Researcher: The target is a type II toxin-antitoxin system HicB family antitoxin from Agathobacter, possibly just one domain of it.

Target sequence: MKQVYPVIFTQLNDKKDTVLINVPDMNILTEGFGLPDAIEMARDAIGANGITLQDLGREIPVPSDISDIDIKNGPFDNTGISHVSFVDIDFDEYRRKTDNKC

Starting minibinder: LRAIVERFLERAEREGAARVAFVLRDKNGKEYTRVIRKDRIRDAEDLFARVRKMAAAANAELIGTGVQN

Here is the predicted structure of the unmutated complex.
Amino acid sequence: MKQVYPVIFTQLNDKKDTVLINVPDMNILTEGFGLPDAIEMARDAIGANGITLQDLGREIPVPSDISDIDIKNGPFDNTGISHVSFVDIDFDEYRRKTDNKC
Amino acid sequence: LRAIVERFLERAEREGAARVAFVLRDKNGKEYTRVIRKDRIRDAEDLFARVRKMAAAANAELIGTGVQN
């Protein structure tokens, strides 16, 4: 199952080039260092949480329309420079990858 | 808080979990899950500092912990 989630990325101006990450549809917070890392960390968090919900017999949250995302209501408002971008995930592919590690 | 983080990291290592998770609640009652990959954590002090930094950035408090595969 493939989905695309709107994700809020907040770039800090610190020594490590930290990017704070919020996935509003799943209430996820995480972080990466630099934008390429942050995109991968966002996809990893979405995948891991989505599979956990499926294993509990729950539905994975449906992605919001990006136009409905409000950075000012997010947890990192006024913390840095924020952007909303799309992050794609294939939950079936992610689950296969997780199963192969064992 | 520190002791909680230490016990939690030990549990994650014992269970072979790939990720640790923290539940944060802001002053409006909104709950967030902070997920950190275990392989990106240096030690318990590093994890504690990162949890406090994120909680401060989100103006939130830690209310729960867990592990994820």

Modeller: Every structure and outcome here is computed, with designs judged at their predicted interface rather than measured.

Researcher: What does Arg50Tyr/Ala57Gly do in the binder's second helix?

Modeller: It is expected to hurt, so the starting design remains our template. There, Arg50 forms a salt bridge with the target's Glu31, and Ala57 rests against the target's Phe76. Tyrosine removes the charge, while glycine removes a methyl group and tends to loosen helices. Either could matter, but the mutant has no reliable predicted placement to inspect.

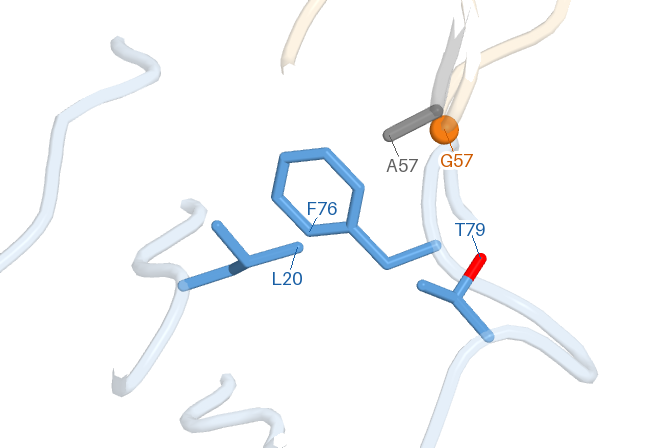
Ala57Gly near the target's Leu20, Phe76 and Thr79, with the old side chain gray, the new one orange and target residues blue. The close-ups each come from a single predicted structure, whose polar contacts are dashed; the text counts only contacts that most of the models share.

Researcher: And Leu24Ile/Arg50Phe?

Modeller: This mutant comes out behind in the prediction. Leu24, in the binder's first strand, only grazes the target's Leu29, and phenylalanine cannot replace Arg50's salt bridge. The binding arrangement is again uncertain. Both mutants put an aromatic ring at 50, which may suit the acidic target site poorly, though neither isolates that mutation.

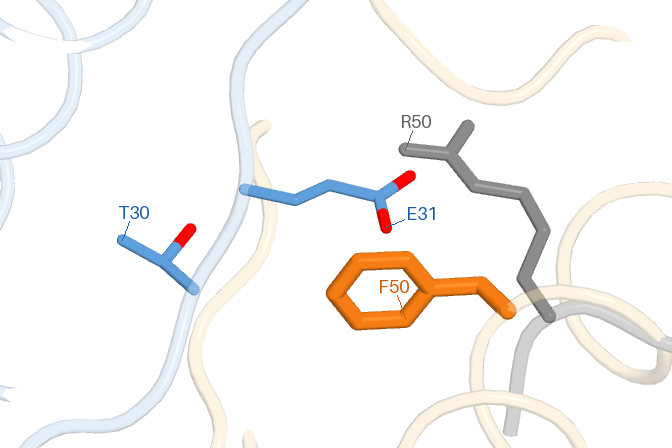
Arg50Phe beside the target's Thr30 and Glu31.

Researcher: What about Arg19Ser/Lys30Ala, in the first and second strands?

Modeller: It underperforms in silico, and the model cannot place it with confidence. The template's Arg19 pairs with the target's Asp44, lies against Ala48 and hydrogen-bonds to Tyr94, whereas Lys30 just brushes the target's Asn27. Serine is probably too short to cover arginine's patch, making it the likelier cause.

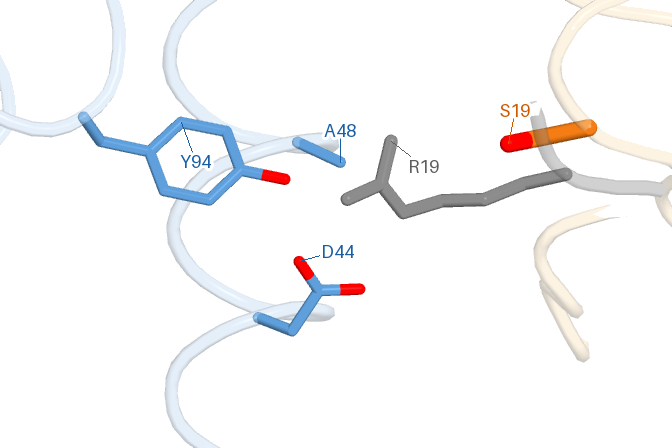
Arg19Ser with the target's Asp44, Ala48 and Tyr94.

Researcher: How does Arg34Gln/Arg52Ala fare?

Modeller: It is expected to be a much stronger binder and becomes the template. Arg34, in the second strand, lay against the target's Leu29, Thr30 and Glu31, forming a salt bridge with the last; glutamine merely skims Leu29. Helix position 52 has no lasting target contact either way. The binder's Lys53 now pairs with Glu31, and Arg50 gains packing against the target's Phe33. Perhaps removing Arg34 relieves crowding among positive side chains, but the two mutations cannot be separated.

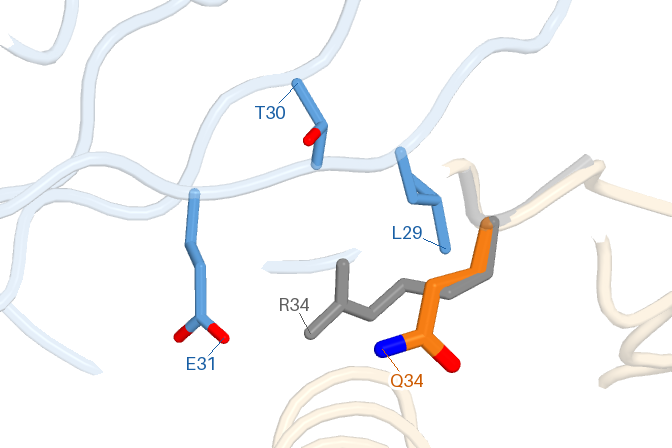
Arg34Gln by the target's Leu29, Thr30 and Glu31.

Researcher: On that template, what happens with Lys30Gln/Asp46Gln?

Modeller: The prediction hardly moves, and the template stays. Gln30 turns a glancing contact with the target's Asn27 into a hydrogen bond, while helix position 46 loses its faint touch on the target's Lys16. The binder's Arg40 and Arg50 also stop packing against the target's Met41 and Phe33, respectively, so gains and losses may cancel.

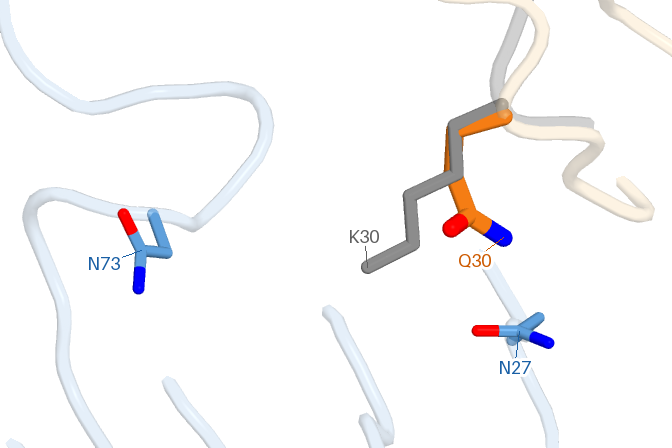
Lys30Gln near the target's Asn27 and Asn73.

Researcher: And Arg19Phe/Lys53Gln?

Modeller: It comes out level with the template and is not kept. Phe19 lies against the target's Asp44 and Ala48, without arginine's polar bonds. Gln53 gives up lysine's hydrogen bond to the target's Thr18 and salt bridge to Glu31. Possibly in compensation, the binder's Val35 gains packing on the target's Ala45, and Arg37 pairs with the target's Glu40.

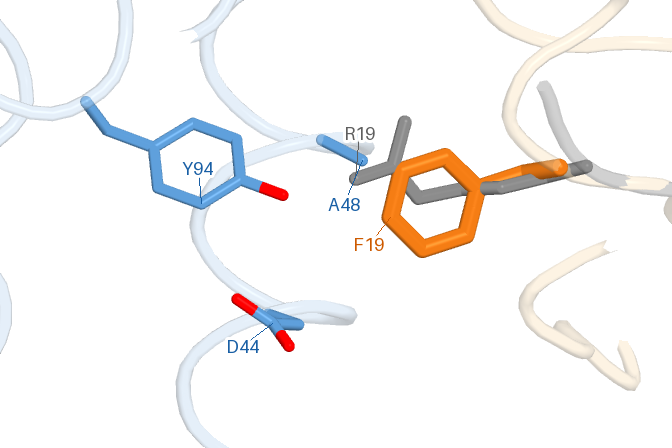
Arg19Phe against the target's Asp44, Ala48 and Tyr94.

Researcher: What does Lys53Asn/Ala58Ser do in the second helix?

Modeller: It is expected to neither help nor hurt, so the template stands. Asn53 no longer holds the target's Thr18 or Glu31, while Ser58 settles against the target's Phe76, which alanine only grazed. With two replacements tolerated, Lys53's bonds look dispensable, although both came with another mutation.

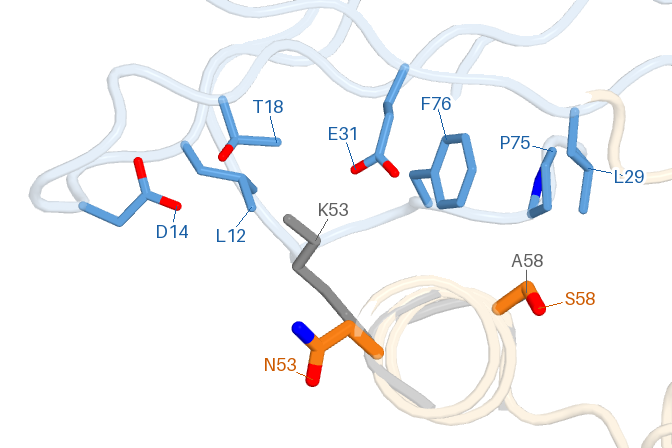
Lys53Asn and Ala58Ser among target residues including Thr18, Glu31 and Phe76.

Researcher: What about Arg19Phe alone?

Modeller: It matches the template in silico without replacing it. The salt bridge to the target's Asp44 and hydrogen bond to Tyr94 disappear, but the ring covers Asp44 and Ala48, and the binder's Val35 and Arg37 gain the same contacts as before. Set beside the serine mutant, this suggests that bulk matters more than charge at 19.

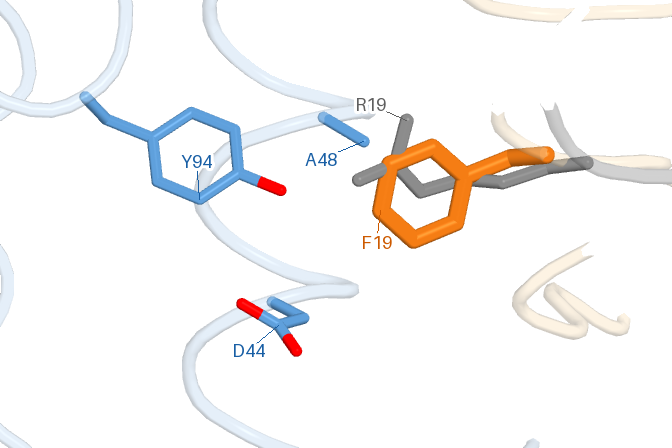
Arg19Phe alone, with the target's Asp44, Ala48 and Tyr94.

Researcher: And Gln34Arg/Arg50Pro?

Modeller: That is expected to be a far weaker binder, and it is dropped. Arg34 regains its salt bridge to the target's Glu31, while the binder's Lys53 switches from Glu31 to the target's Asp14. Pro50 scarcely reaches Glu31 and loses the packing on the target's Phe33. Proline also lacks the backbone hydrogen that helices rely on. Helix distortion and renewed crowding around Glu31 are both plausible causes.

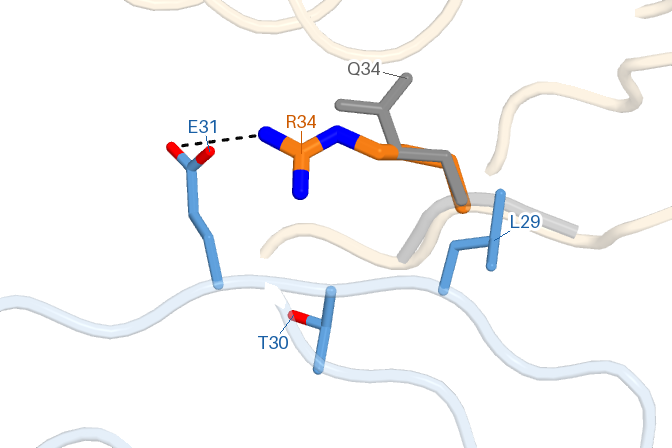
Gln34Arg beside the target's Leu29, Thr30 and Glu31.

Researcher: How about Ile36Val, in the second strand?

Modeller: The predicted outcome is essentially unchanged, as is the template. Neither side chain keeps contact with the target, and both have the branched shape that suits a strand.

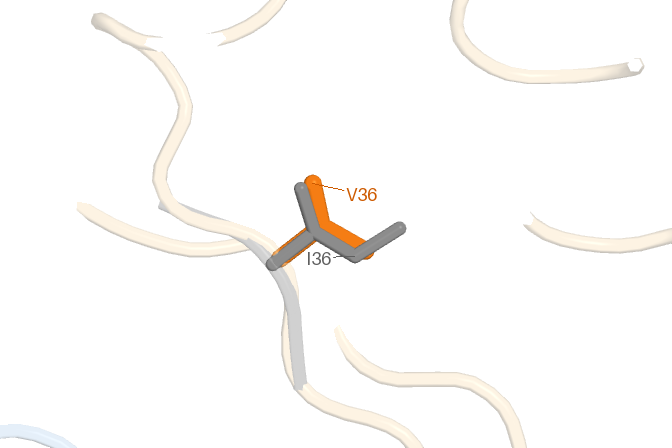
Ile36Val, with no target residue close enough to draw.

Researcher: What comes of Thr33Val/Arg50Asn?

Modeller: It ties with the template in the prediction and is set aside. The binder's residue 33 hydrogen-bonds to the target's Asn27 and Leu29 backbone to backbone, which valine does too. Asn50 loses the packing on the target's Phe33 but exchanges the salt bridge with Glu31 for a hydrogen bond. A neutral polar group therefore seems sufficient at 50, at least in this template.

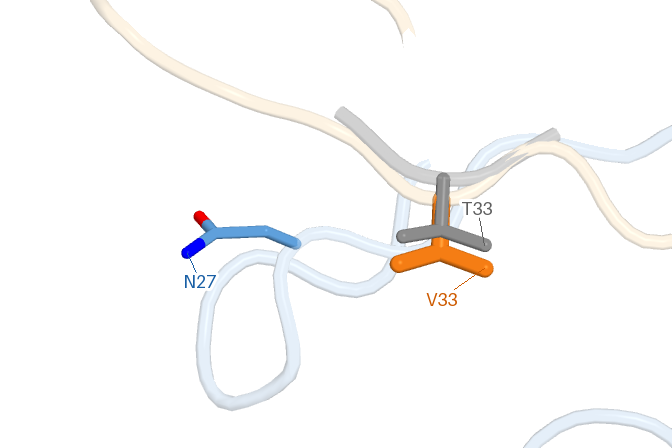
Thr33Val next to the target's Asn27.

Researcher: And Arg37Leu, also in the second strand?

Modeller: No real difference is predicted, so we keep the template. Arg37 lies against the target's Met41 and Asp44, forming a salt bridge with the latter. Leucine retains only Met41, while the binder's Val35 picks up the target's Ala45. Nonpolar packing may make up for the lost charge pair.

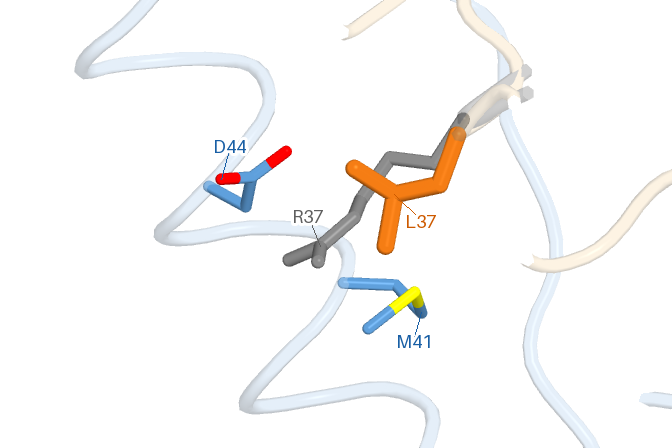
Arg37Leu with the target's Met41 and Asp44.

Researcher: What does Lys30Ala do by itself?

Modeller: It performs on a par with the template in silico and is not adopted. Only a faint contact with the target's Asn27 is lost. That points further toward Arg19Ser as the cause of the earlier setback, although the template has since changed.

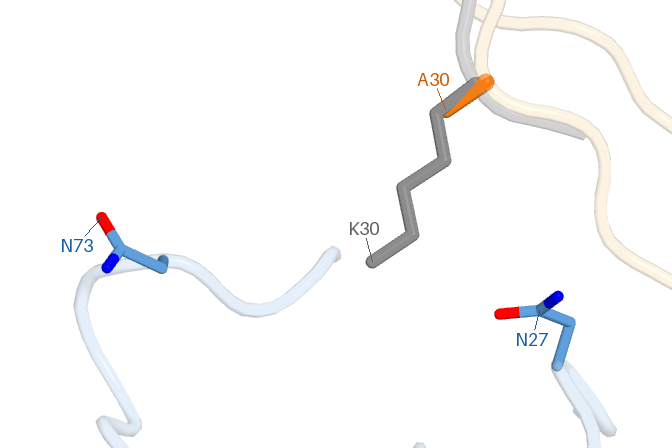
Lys30Ala near the target's Asn27 and Asn73.

Researcher: And Arg37Trp?

Modeller: It comes out about even in the prediction, leaving the template in place. Tryptophan covers the target's Met41 and Asp44 without a salt bridge. The binder's Arg19 also loses its polar bonds to the target's Asp44 and Tyr94, and Arg50 its salt bridge to Glu31. The ring's broad surface may compensate, or those bonds may contribute little.

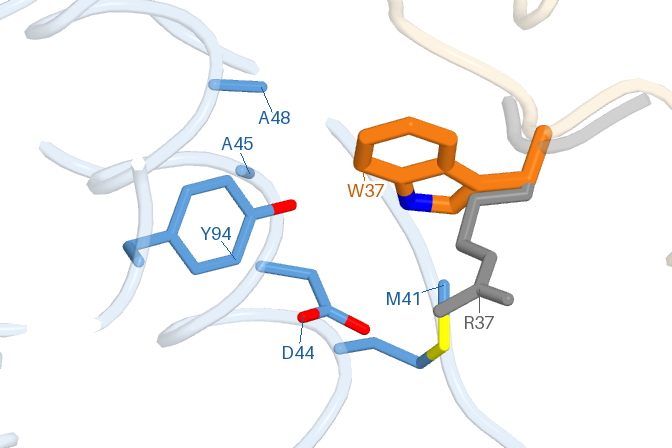
Arg37Trp among the target's Met41, Asp44, Ala45, Ala48 and Tyr94.

Researcher: What about Glu31Asn/Thr33Phe in the binder's second strand?

Modeller: Predicted binding stays much the same, and the template holds. Position 31 only brushes the target's Asn27 either way. The new phenylalanine preserves the backbone hydrogen bonds to the target's Asn27 and Leu29. Like valine, it suggests that this pairing depends little on the side chain.

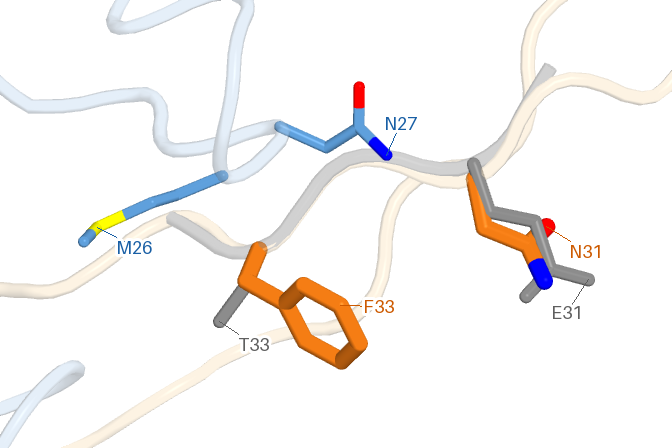
Glu31Asn and Thr33Phe beside the target's Met26 and Asn27.

Researcher: How does Phe8Met, in the first helix, turn out?

Modeller: It outperforms the template in silico and takes its place. Neither residue has a persistent target contact, and the binder's Arg50 even loses its salt bridge to the target's Glu31. The contacts do not explain the gain; flexible methionine might adjust packing within the binder.

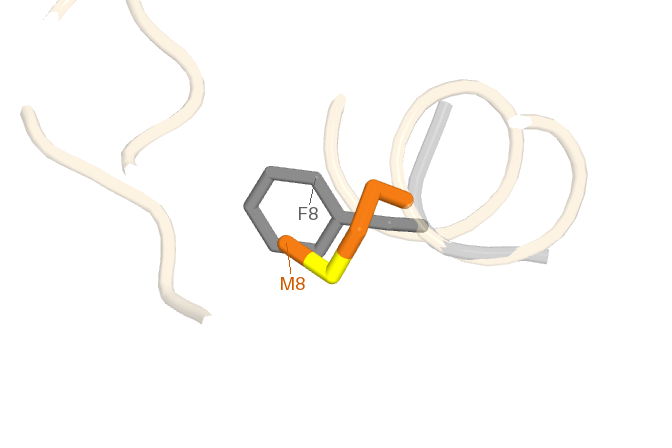
Phe8Met, with no target residue near enough to show.

Researcher: And Glu6Arg/Ile36Val on that template?

Modeller: The pair is expected to help and is carried forward. Neither position steadily touches the target, but the binder's Arg37 gains packing on the target's Met41, and Arg50 recovers its salt bridge to Glu31. Ile36Val alone was neutral on the previous template, which hints at Glu6Arg in the first helix. Its added positive charge might suit this acidic target, though it is never tested alone.

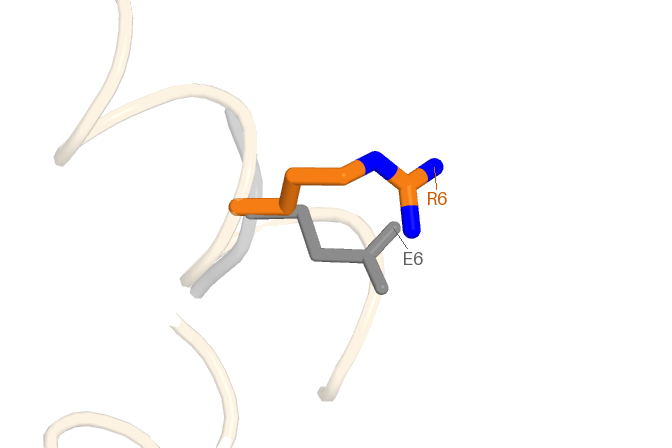
Glu6Arg, with no target residue within drawing range.

Researcher: Which design is best overall?

Modeller: That last mutant, Glu6Arg/Phe8Met/Arg34Gln/Ile36Val/Arg52Ala relative to the start. It comes out far ahead of the starting design, with a confidently predicted interface.

Final sequence: LRAIVRRMLERAEREGAARVAFVLRDKNGKEYTQVVRKDRIRDAEDLFARVAKMAAAANAELIGTGVQN

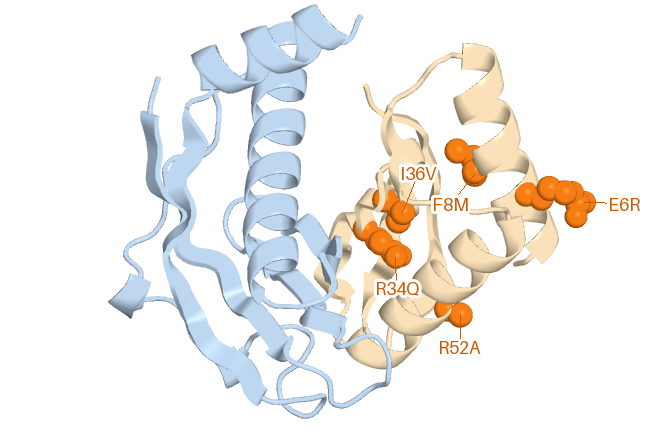
The final complex, with the target pale blue, the binder pale orange and side chains that differ from the start as orange spheres.

Researcher: What does this target want from a binder?

Modeller: The predictions favor a binder strand paired with the target's strand at Asn27 to Thr30, through the backbone of binder residues 33 and 35. Threonine, valine and phenylalanine all fit at 33. Alongside, the binder's Tyr32, Met54 and Ala57 cover a largely nonpolar target patch of Leu20, Leu29, Pro75 and Phe76, which suggests keeping hydrophobic side chains there.

Facing the target's helix, the predictions favor a large side chain at binder position 19, either arginine or phenylalanine, and accept arginine, leucine or tryptophan at 37, against the target's Met41. The binder's Arg40 pairs with the target's Asp37, and Gln68 hydrogen-bonds to the target's Thr52, though neither is varied.

Around the target's Glu31, they favor arginine or asparagine at binder position 50, and glutamine at 34 together with alanine at 52. Lys53 appears replaceable by glutamine or asparagine. Away from the interface, Met8 is favored, as is Arg6 with Val36.

The choices to avoid, each seen only alongside another mutation, are serine at 19, aromatic rings or proline at 50, arginine at 34, and possibly glycine at 57. Several salt bridges can go with no predicted cost, so preserving strand pairing and packing looks more useful than adding charge pairs.